Target, an integron gene cassette protein from bacteria: MKVMVVKTLKELLEHDSRLEAIRSELEANIGDEQLEYALILESRGSLQKPPSANGILPSVAILTARELILVETKPNKEDARGYIPIINRMLIADIVGTTQEAGRFKVLLGGGGNVVFDVDQPSALLPFIGTLSGLIRNVSS

Starting minibinder: DELYNLELKLFQVVFLGEYKPGPKFSLTLAGKKYELVIKSNENKKELIAFSEKLIKAVEKDKKYSKEEKEDKIQSFEFLIEKLKQ

Computed backbone of the complex, before any changes:
Amino acid sequence: MKVMVVKTLKELLEHDSRLEAIRSELEANIGDEQLEYALILESRGSLQKPPSANGILPSVAILTARELILVETKPNKEDARGYIPIINRMLIADIVGTTQEAGRFKVLLGGGGNVVFDVDQPSALLPFIGTLSGLIRNVSS
Amino acid sequence: DELYNLELKLFQVVFLGEYKPGPKFSLTLAGKKYELVIKSNENKKELIAFSEKLIKAVEKDKKYSKEEKEDKIQSFEFLIEKLKQ
Repeated sequence: MKVMVVKTLKELLEHDSRLEAIRSELEANIGDEQLEYALILESRGSLQKPPSANGILPSVAILTARELILVETKPNKEDARGYIPIINRMLIADIVGTTQEAGRFKVLLGGGGNVVFDVDQPSALLPFIGTLSGLIRNVSS
Repeated sequence: DELYNLELKLFQVVFLGEYKPGPKFSLTLAGKKYELVIKSNENKKELIAFSEKLIKAVEKDKKYSKEEKEDKIQSFEFLIEKLKQ
């Protein structure tokens, strides 16, 4: 079982070796910051997932006490073995609401944007949803 | 899905501290009926025992794939660990 309750980036990297490919960018952006939860977002249709070693890295949603951090990757067009990490950091205090429907979980931001979590197995989102909901309450006065 | 709705309610009660005189959940897993009224996370031992019972029932239920079972079981195990805190 892949348990995503991790306290540090080091623990996250030990938990899922696929993330080693972007270790330097993760270290630069997260460093020693304490993590509340990390969710590994596998592609839909798990029966046909490409091998992670030579293809697609999973996305990661990371919660700290103050931020939601989304880590995505795309293949480097100029280096077939390379990845370009795309890291978005959002303040939890900027979240104005959440919605849940039919296996989708949406996080609504004050600027009108949203983040959508859409997985084959919505039960995998429940620990993340619970942790985020508690953090939202903690930062709301 | 009745099981997912129960899972979601359990997480809301445990993580948000939401309490109401709750709905009654009725579901069938592996041919057996289960009923629960979720009161609050103050009944931690009862919620843990119920979650453990549901894990065993999910393991036996043929309507879930292996991956679906693993995800549901991991979710209940996370909930149990939170309740033990």

All structures and binding outcomes here are computed predictions, with no experiment behind them.

## Mutant 1: F11R

F11, in binder helix 1, rests against target L126 and P127. In the prediction, F11R appears to compromise binding relative to the starting design, which remains the incumbent. The mutant cannot be placed on the target with confidence, probably because a charged side chain is a poor cover for these nonpolar residues.

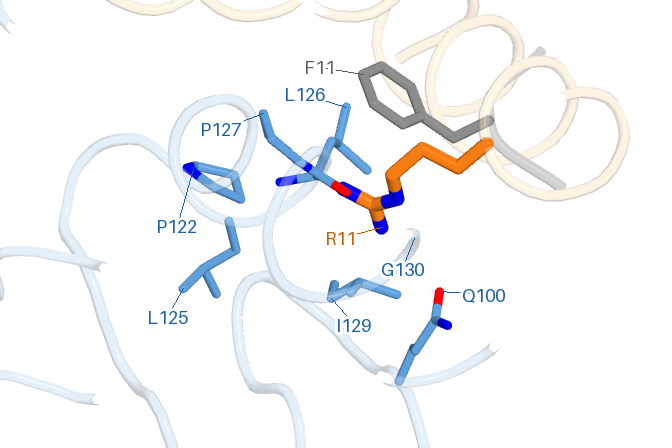
F11R laid onto the earlier pose, with the old side chain gray, the new one orange, and target residues, including L126 and P127, blue. Dashes in these pictures mark polar contacts in a single prediction; some don't hold up in repeat predictions, and the text doesn't count them.

## Mutant 2: E67F and E68P

In binder helix 3, E67 has no stable target contact, while E68 touches target Q121. With E67F and E68P in place, predicted engagement is worse than the incumbent's. No reliable pose emerges. Proline may disrupt the helix, but the two substitutions cannot be judged separately.

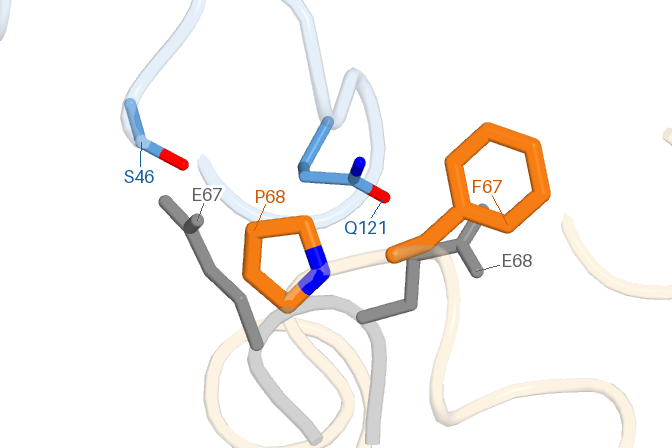
E67F and E68P laid onto the earlier pose, with target S46 and Q121.

## Mutant 3: K72R

K72, in binder helix 3, hydrogen-bonds to target S123. The K72R mutant is predicted to perform like the incumbent and is not kept. Arginine lies against S123 without the bond, and binder E7 also loses its bond to that serine. Target Q100 trades contact with binder L8 for binder Y4. The new packing may offset the losses.

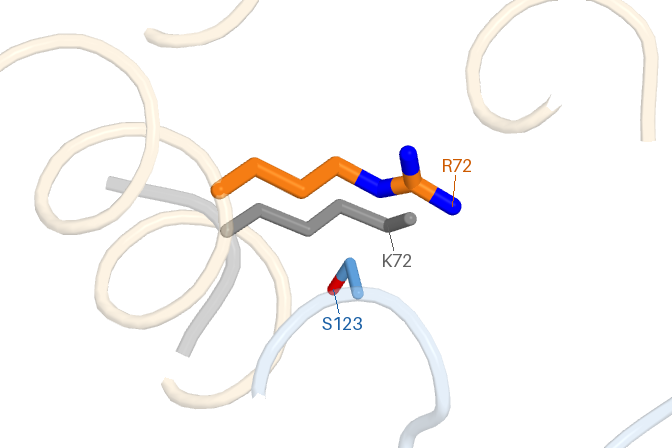
K72R beside target S123.

## Mutant 4: L8Y

L8, in binder helix 1, contacts target Q100 and L126. As modelled, L8Y appears to boost binding greatly, and this mutant becomes the incumbent. Tyrosine keeps both partners, and binder Y4 now reaches Q100 too. The larger ring probably fills the space better, and its polar tip may suit a site shared by glutamine and leucine.

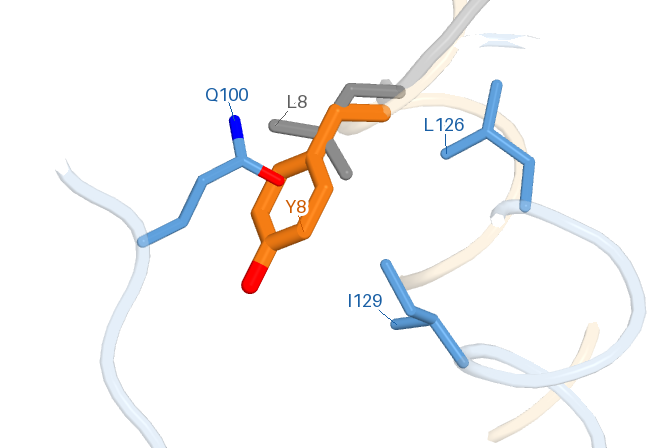
L8Y with target Q100, L126 and I129.

## Mutant 5: E7T

E7, in binder helix 1, hydrogen-bonds to target S123 and leans on target L126. With E7T in place, predicted engagement is far worse than the incumbent's. Threonine still touches L126 but loses the bond, probably for lack of reach. The bond from binder K72 to S123 also goes, as does contact between binder D71 and target A124. K72R loses both bonds at little cost, so they alone may not explain the drop.

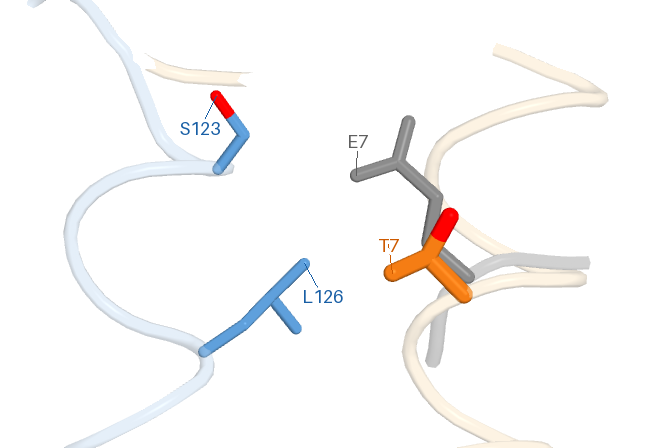
E7T with target S123 and L126.

## Mutant 6: L6I

L6 sits in binder helix 1 and makes no lasting contact with the target. The L6I mutant is computed to match the incumbent, which stays. Isoleucine makes no lasting contact either, so the interface probably changes little with this conservative swap.

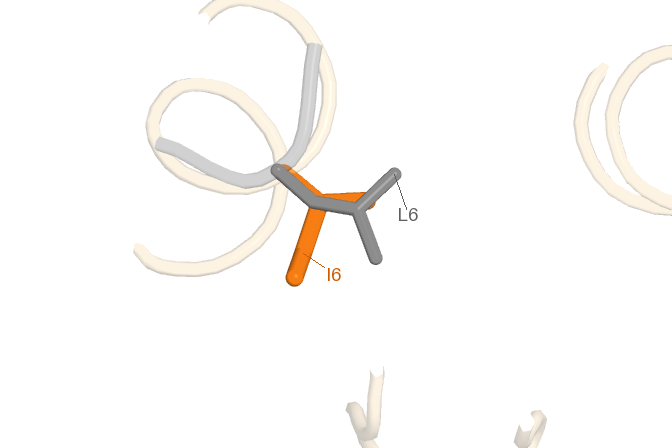
L6I, with no target residue near enough to draw.

## Mutant 7: F78L

F78, in binder helix 3, nestles against target V5, Y37 and P127. In the prediction, F78L appears to compromise binding severely, and the incumbent stands. The mutant has no dependable bound pose. Leucine is also hydrophobic, which suggests that this patch needs the size or flat face of the ring.

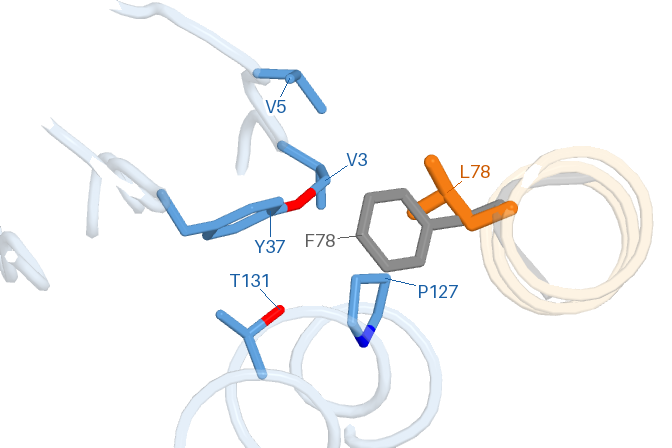
F78L laid onto the earlier pose, near target V5, Y37 and P127.

## Mutant 8: F15V

F15, in binder helix 1, covers target G130 and T131. With F15V in place, modelled engagement is worse than the incumbent's. Valine only grazes target G130 and R137. Binder F11 shifts from target P127 to I129 and G130, binder F78 also meets G130, and binder Y4 and E7 lose their packing against target Q100 and L126, respectively. Glycine leaves an open spot on the target helix, which a ring likely covers better than a short, branched side chain.

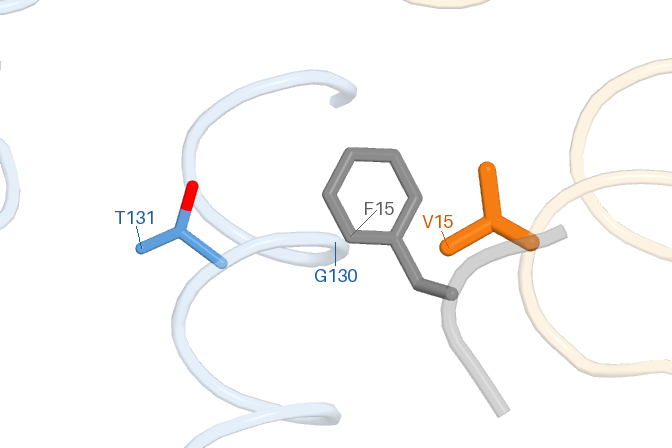
F15V with target G130 and T131.

## Mutant 9: L16K

L16, in binder helix 1, touches target S133 and R137 and makes a backbone hydrogen bond to R137. The L16K mutant is predicted to outperform the incumbent and replaces it. Lysine keeps the S133 contact and the backbone bond but no longer packs against R137. Binder Y8 gains contact with target I129, and binder S75 with target L126. A long side chain with a charged tip may suit these polar surroundings, though the benefit could be indirect.

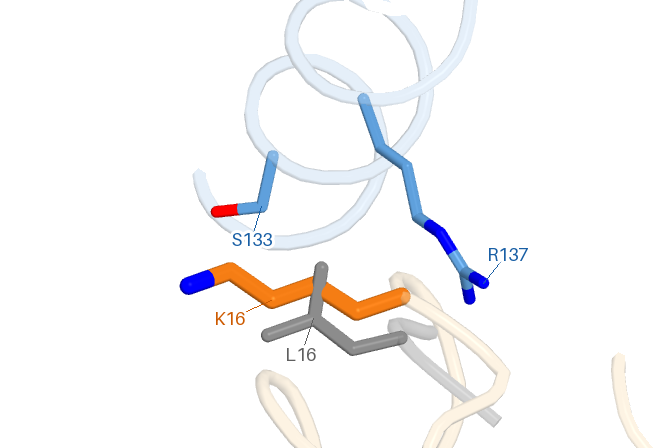
L16K with target S133 and R137.

## Mutant 10: S75T

S75, in binder helix 3, hydrogen-bonds to the backbone of target S123 and touches target L126. As computed, S75T appears to weaken binding sharply, and it is dropped. Threonine keeps both interactions, and only the contact between binder D71 and target Q121 disappears. The contacts do not explain so large a loss, although the extra methyl group may crowd a tight spot.

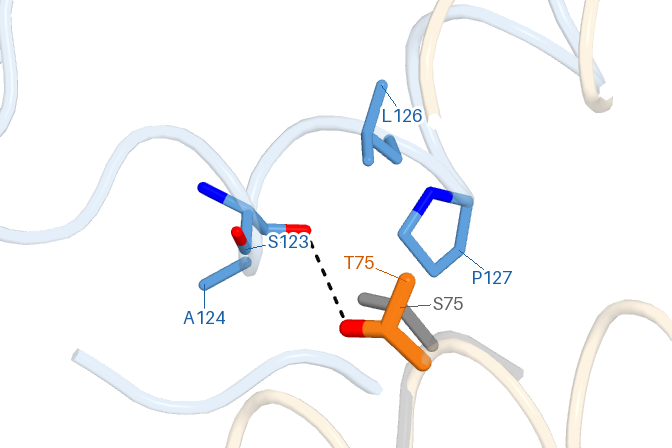
S75T with target S123, A124, L126 and P127.

## Mutant 11: F78L

F78L now goes into the incumbent carrying L8Y and L16K, where binder F78 still meets target V5, Y37 and P127. With leucine in place, predicted engagement is far worse than the incumbent's. Again no trustworthy pose is found, so the gains in binder helix 1 apparently cannot make up for this ring.

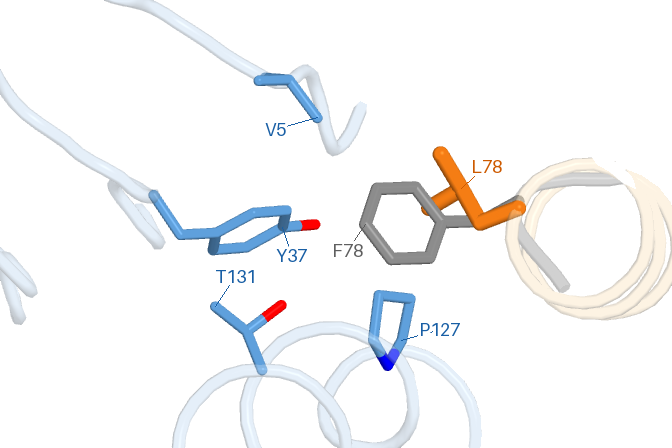
F78L with target V5, Y37, P127 and T131.

## Mutant 12: K16S

Binder K16 lies against target S133 and makes the backbone bond to target R137. The K16S mutant is predicted to underperform the incumbent. Serine still touches S133, but the backbone bond is lost, along with a hydrogen bond from binder Q12 to S133. New contacts of binder F11 with target G130 and binder E18 with R137 do not compensate. Since leucine and lysine both support the backbone bond, side-chain length may help to position this segment.

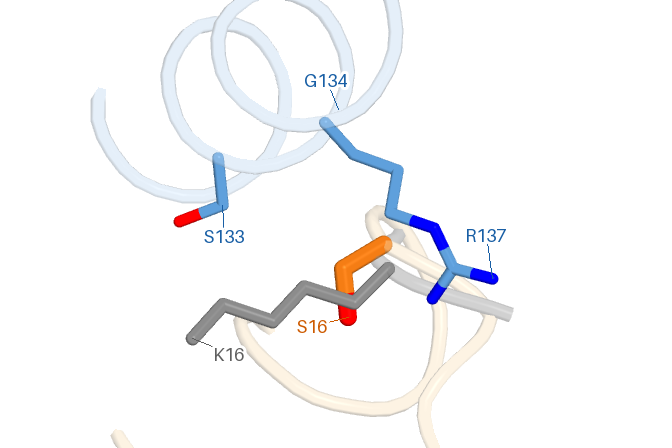
K16S with target S133, G134 and R137.

## Mutant 13: D71S and S75A

In binder helix 3, D71 contacts target Q121 and A124, while S75 bonds to the backbone of target S123 and touches target L126. In the prediction, D71S and S75A together appear to boost binding, and both enter the incumbent. S71 sits against S123 and A124, and A75 keeps the L126 contact without the hydrogen bond. Smaller side chains may let the helix settle closer, but neither substitution can be credited alone.

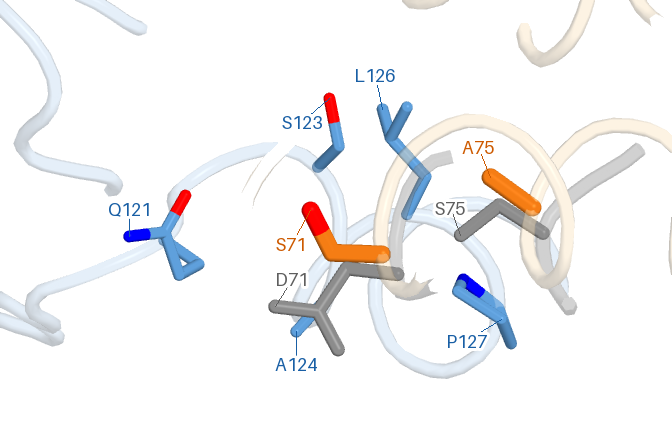
D71S and S75A near target Q121, S123, A124 and L126.

## Mutant 14: S71E

Binder S71 rests on target S123 and A124. With S71E in place, computed engagement falls below the incumbent's. Glutamate touches target Q121 and A124, as aspartate did before. This suggests that a small, neutral residue fits better here, though size and charge cannot be told apart.

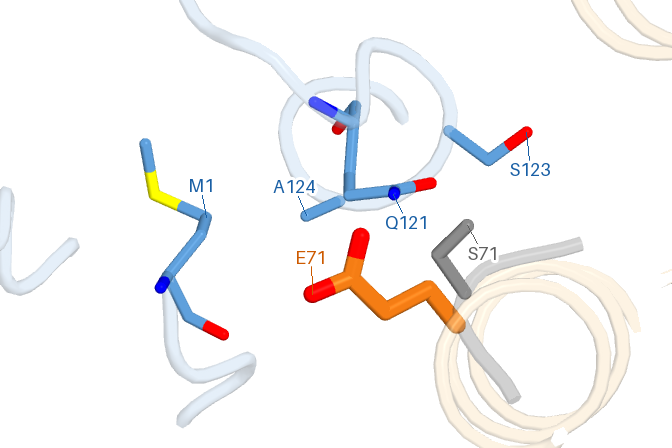
S71E near target Q121, S123 and A124.

## Mutant 15: F11Y

Binder F11 lies over target L126 and P127. The F11Y mutant is predicted to perform about as well as the incumbent and is not adopted. Tyrosine holds both contacts and adds target G130. Meanwhile binder Y8 leaves target I129, binder F15 leaves target T131, and binder Q12 loses its bond to target S133. Taken with F11R, this suggests that the ring is what matters, with no net benefit from a hydroxyl.

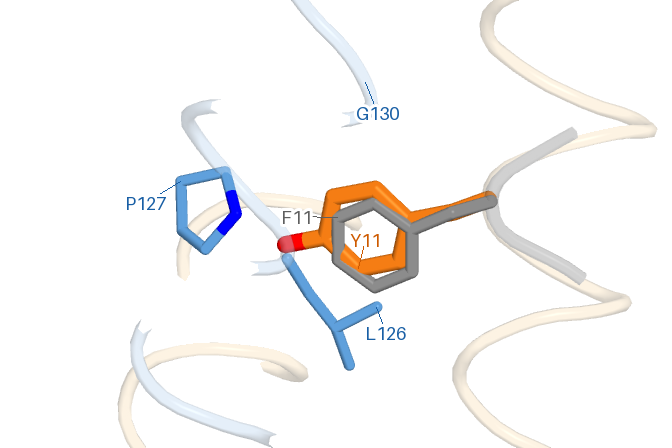
F11Y with target L126, P127 and G130.

## Mutant 16: K72L

Binder K72 forms a hydrogen bond with target S123. As modelled, K72L appears to compromise binding heavily, and the incumbent is unchanged. Leucine touches S123 and bonds to it through the backbone. Binder S71 swaps packing for hydrogen bonds to S123 and the backbone of target A124, while binder E7 loses its bond to S123. Arginine is tolerated despite also costing that E7 bond, so the likelier problem is the loss of a long, positively charged side chain.

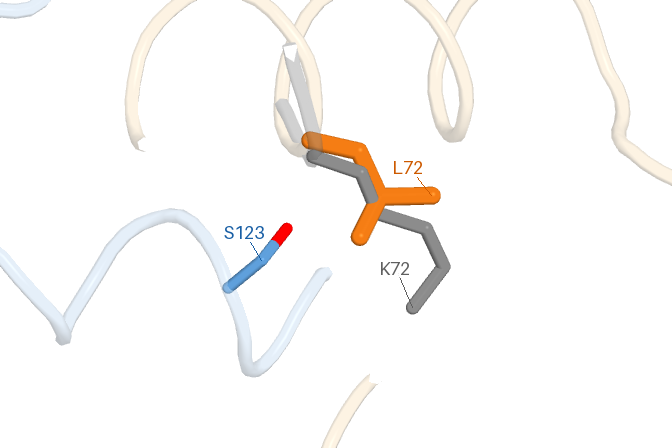
K72L beside target S123.

## Mutant 17: Y8G and A75V

Binder Y8 spans target Q100, L126 and I129, and binder A75 also touches L126. With Y8G and A75V in place, predicted engagement is far worse than the incumbent's. No convincing pose remains. Glycine removes the ring and may loosen helix 1, while valine may crowd position 75 as the similarly branched threonine seems to. Either or both could be responsible.

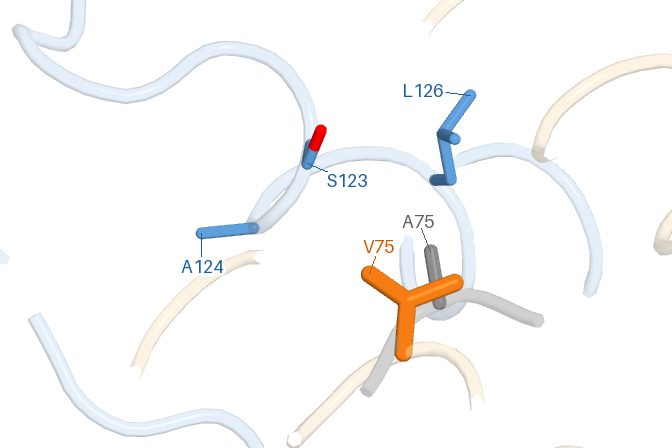
A75V with target S123, A124 and L126.

## The resulting design

The best design overall is mutant 13, which carries L8Y, L16K, D71S and S75A. It is predicted to bind far better than the starting design, and its interface is modelled with confidence.

Final sequence: DELYNLEYKLFQVVFKGEYKPGPKFSLTLAGKKYELVIKSNENKKELIAFSEKLIKAVEKDKKYSKEEKESKIQAFEFLIEKLKQ

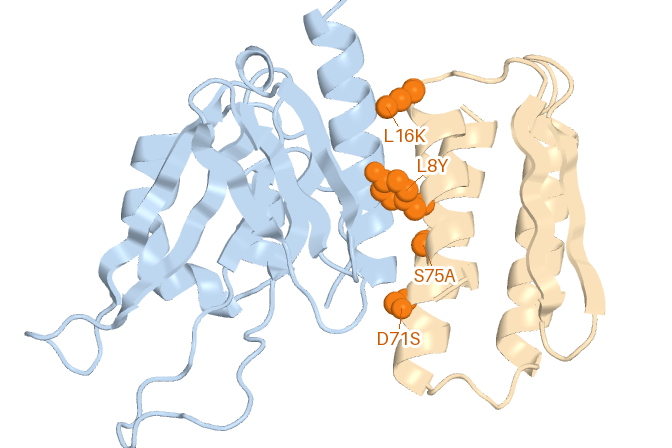
The whole final complex, with the target pale blue, the binder pale orange, and side chains that differ from the start as orange spheres.

## What this target wants

The predictions favor aromatic side chains at binder positions 8, 11, 15 and 78, along the largely nonpolar target stretch from L126 to T131. Tyrosine does much better than leucine at 8, facing target Q100, L126 and I129. Phenylalanine or tyrosine serves at 11. Phenylalanine is favored at 15, over target G130, and especially at 78, against target V5, Y37 and P127.

Around target S123, the predictions favor glutamate at binder position 7, lysine or arginine at 72, and the small pair of serine at 71 and alanine at 75. Near target S133 and R137, lysine is the best residue tried at binder position 16. Binder Y4 and Q12 add hydrogen bonds to target Q100 and S133, respectively, although neither position is varied.

The changes to avoid in the binder, according to the predictions, are smaller aliphatic residues in place of the rings, arginine at 11, short side chains at 7 or 16, glutamate at 71, leucine at 72 and a branched residue at 75. Proline and glycine within the helices are also suspect, though each appears only alongside another substitution.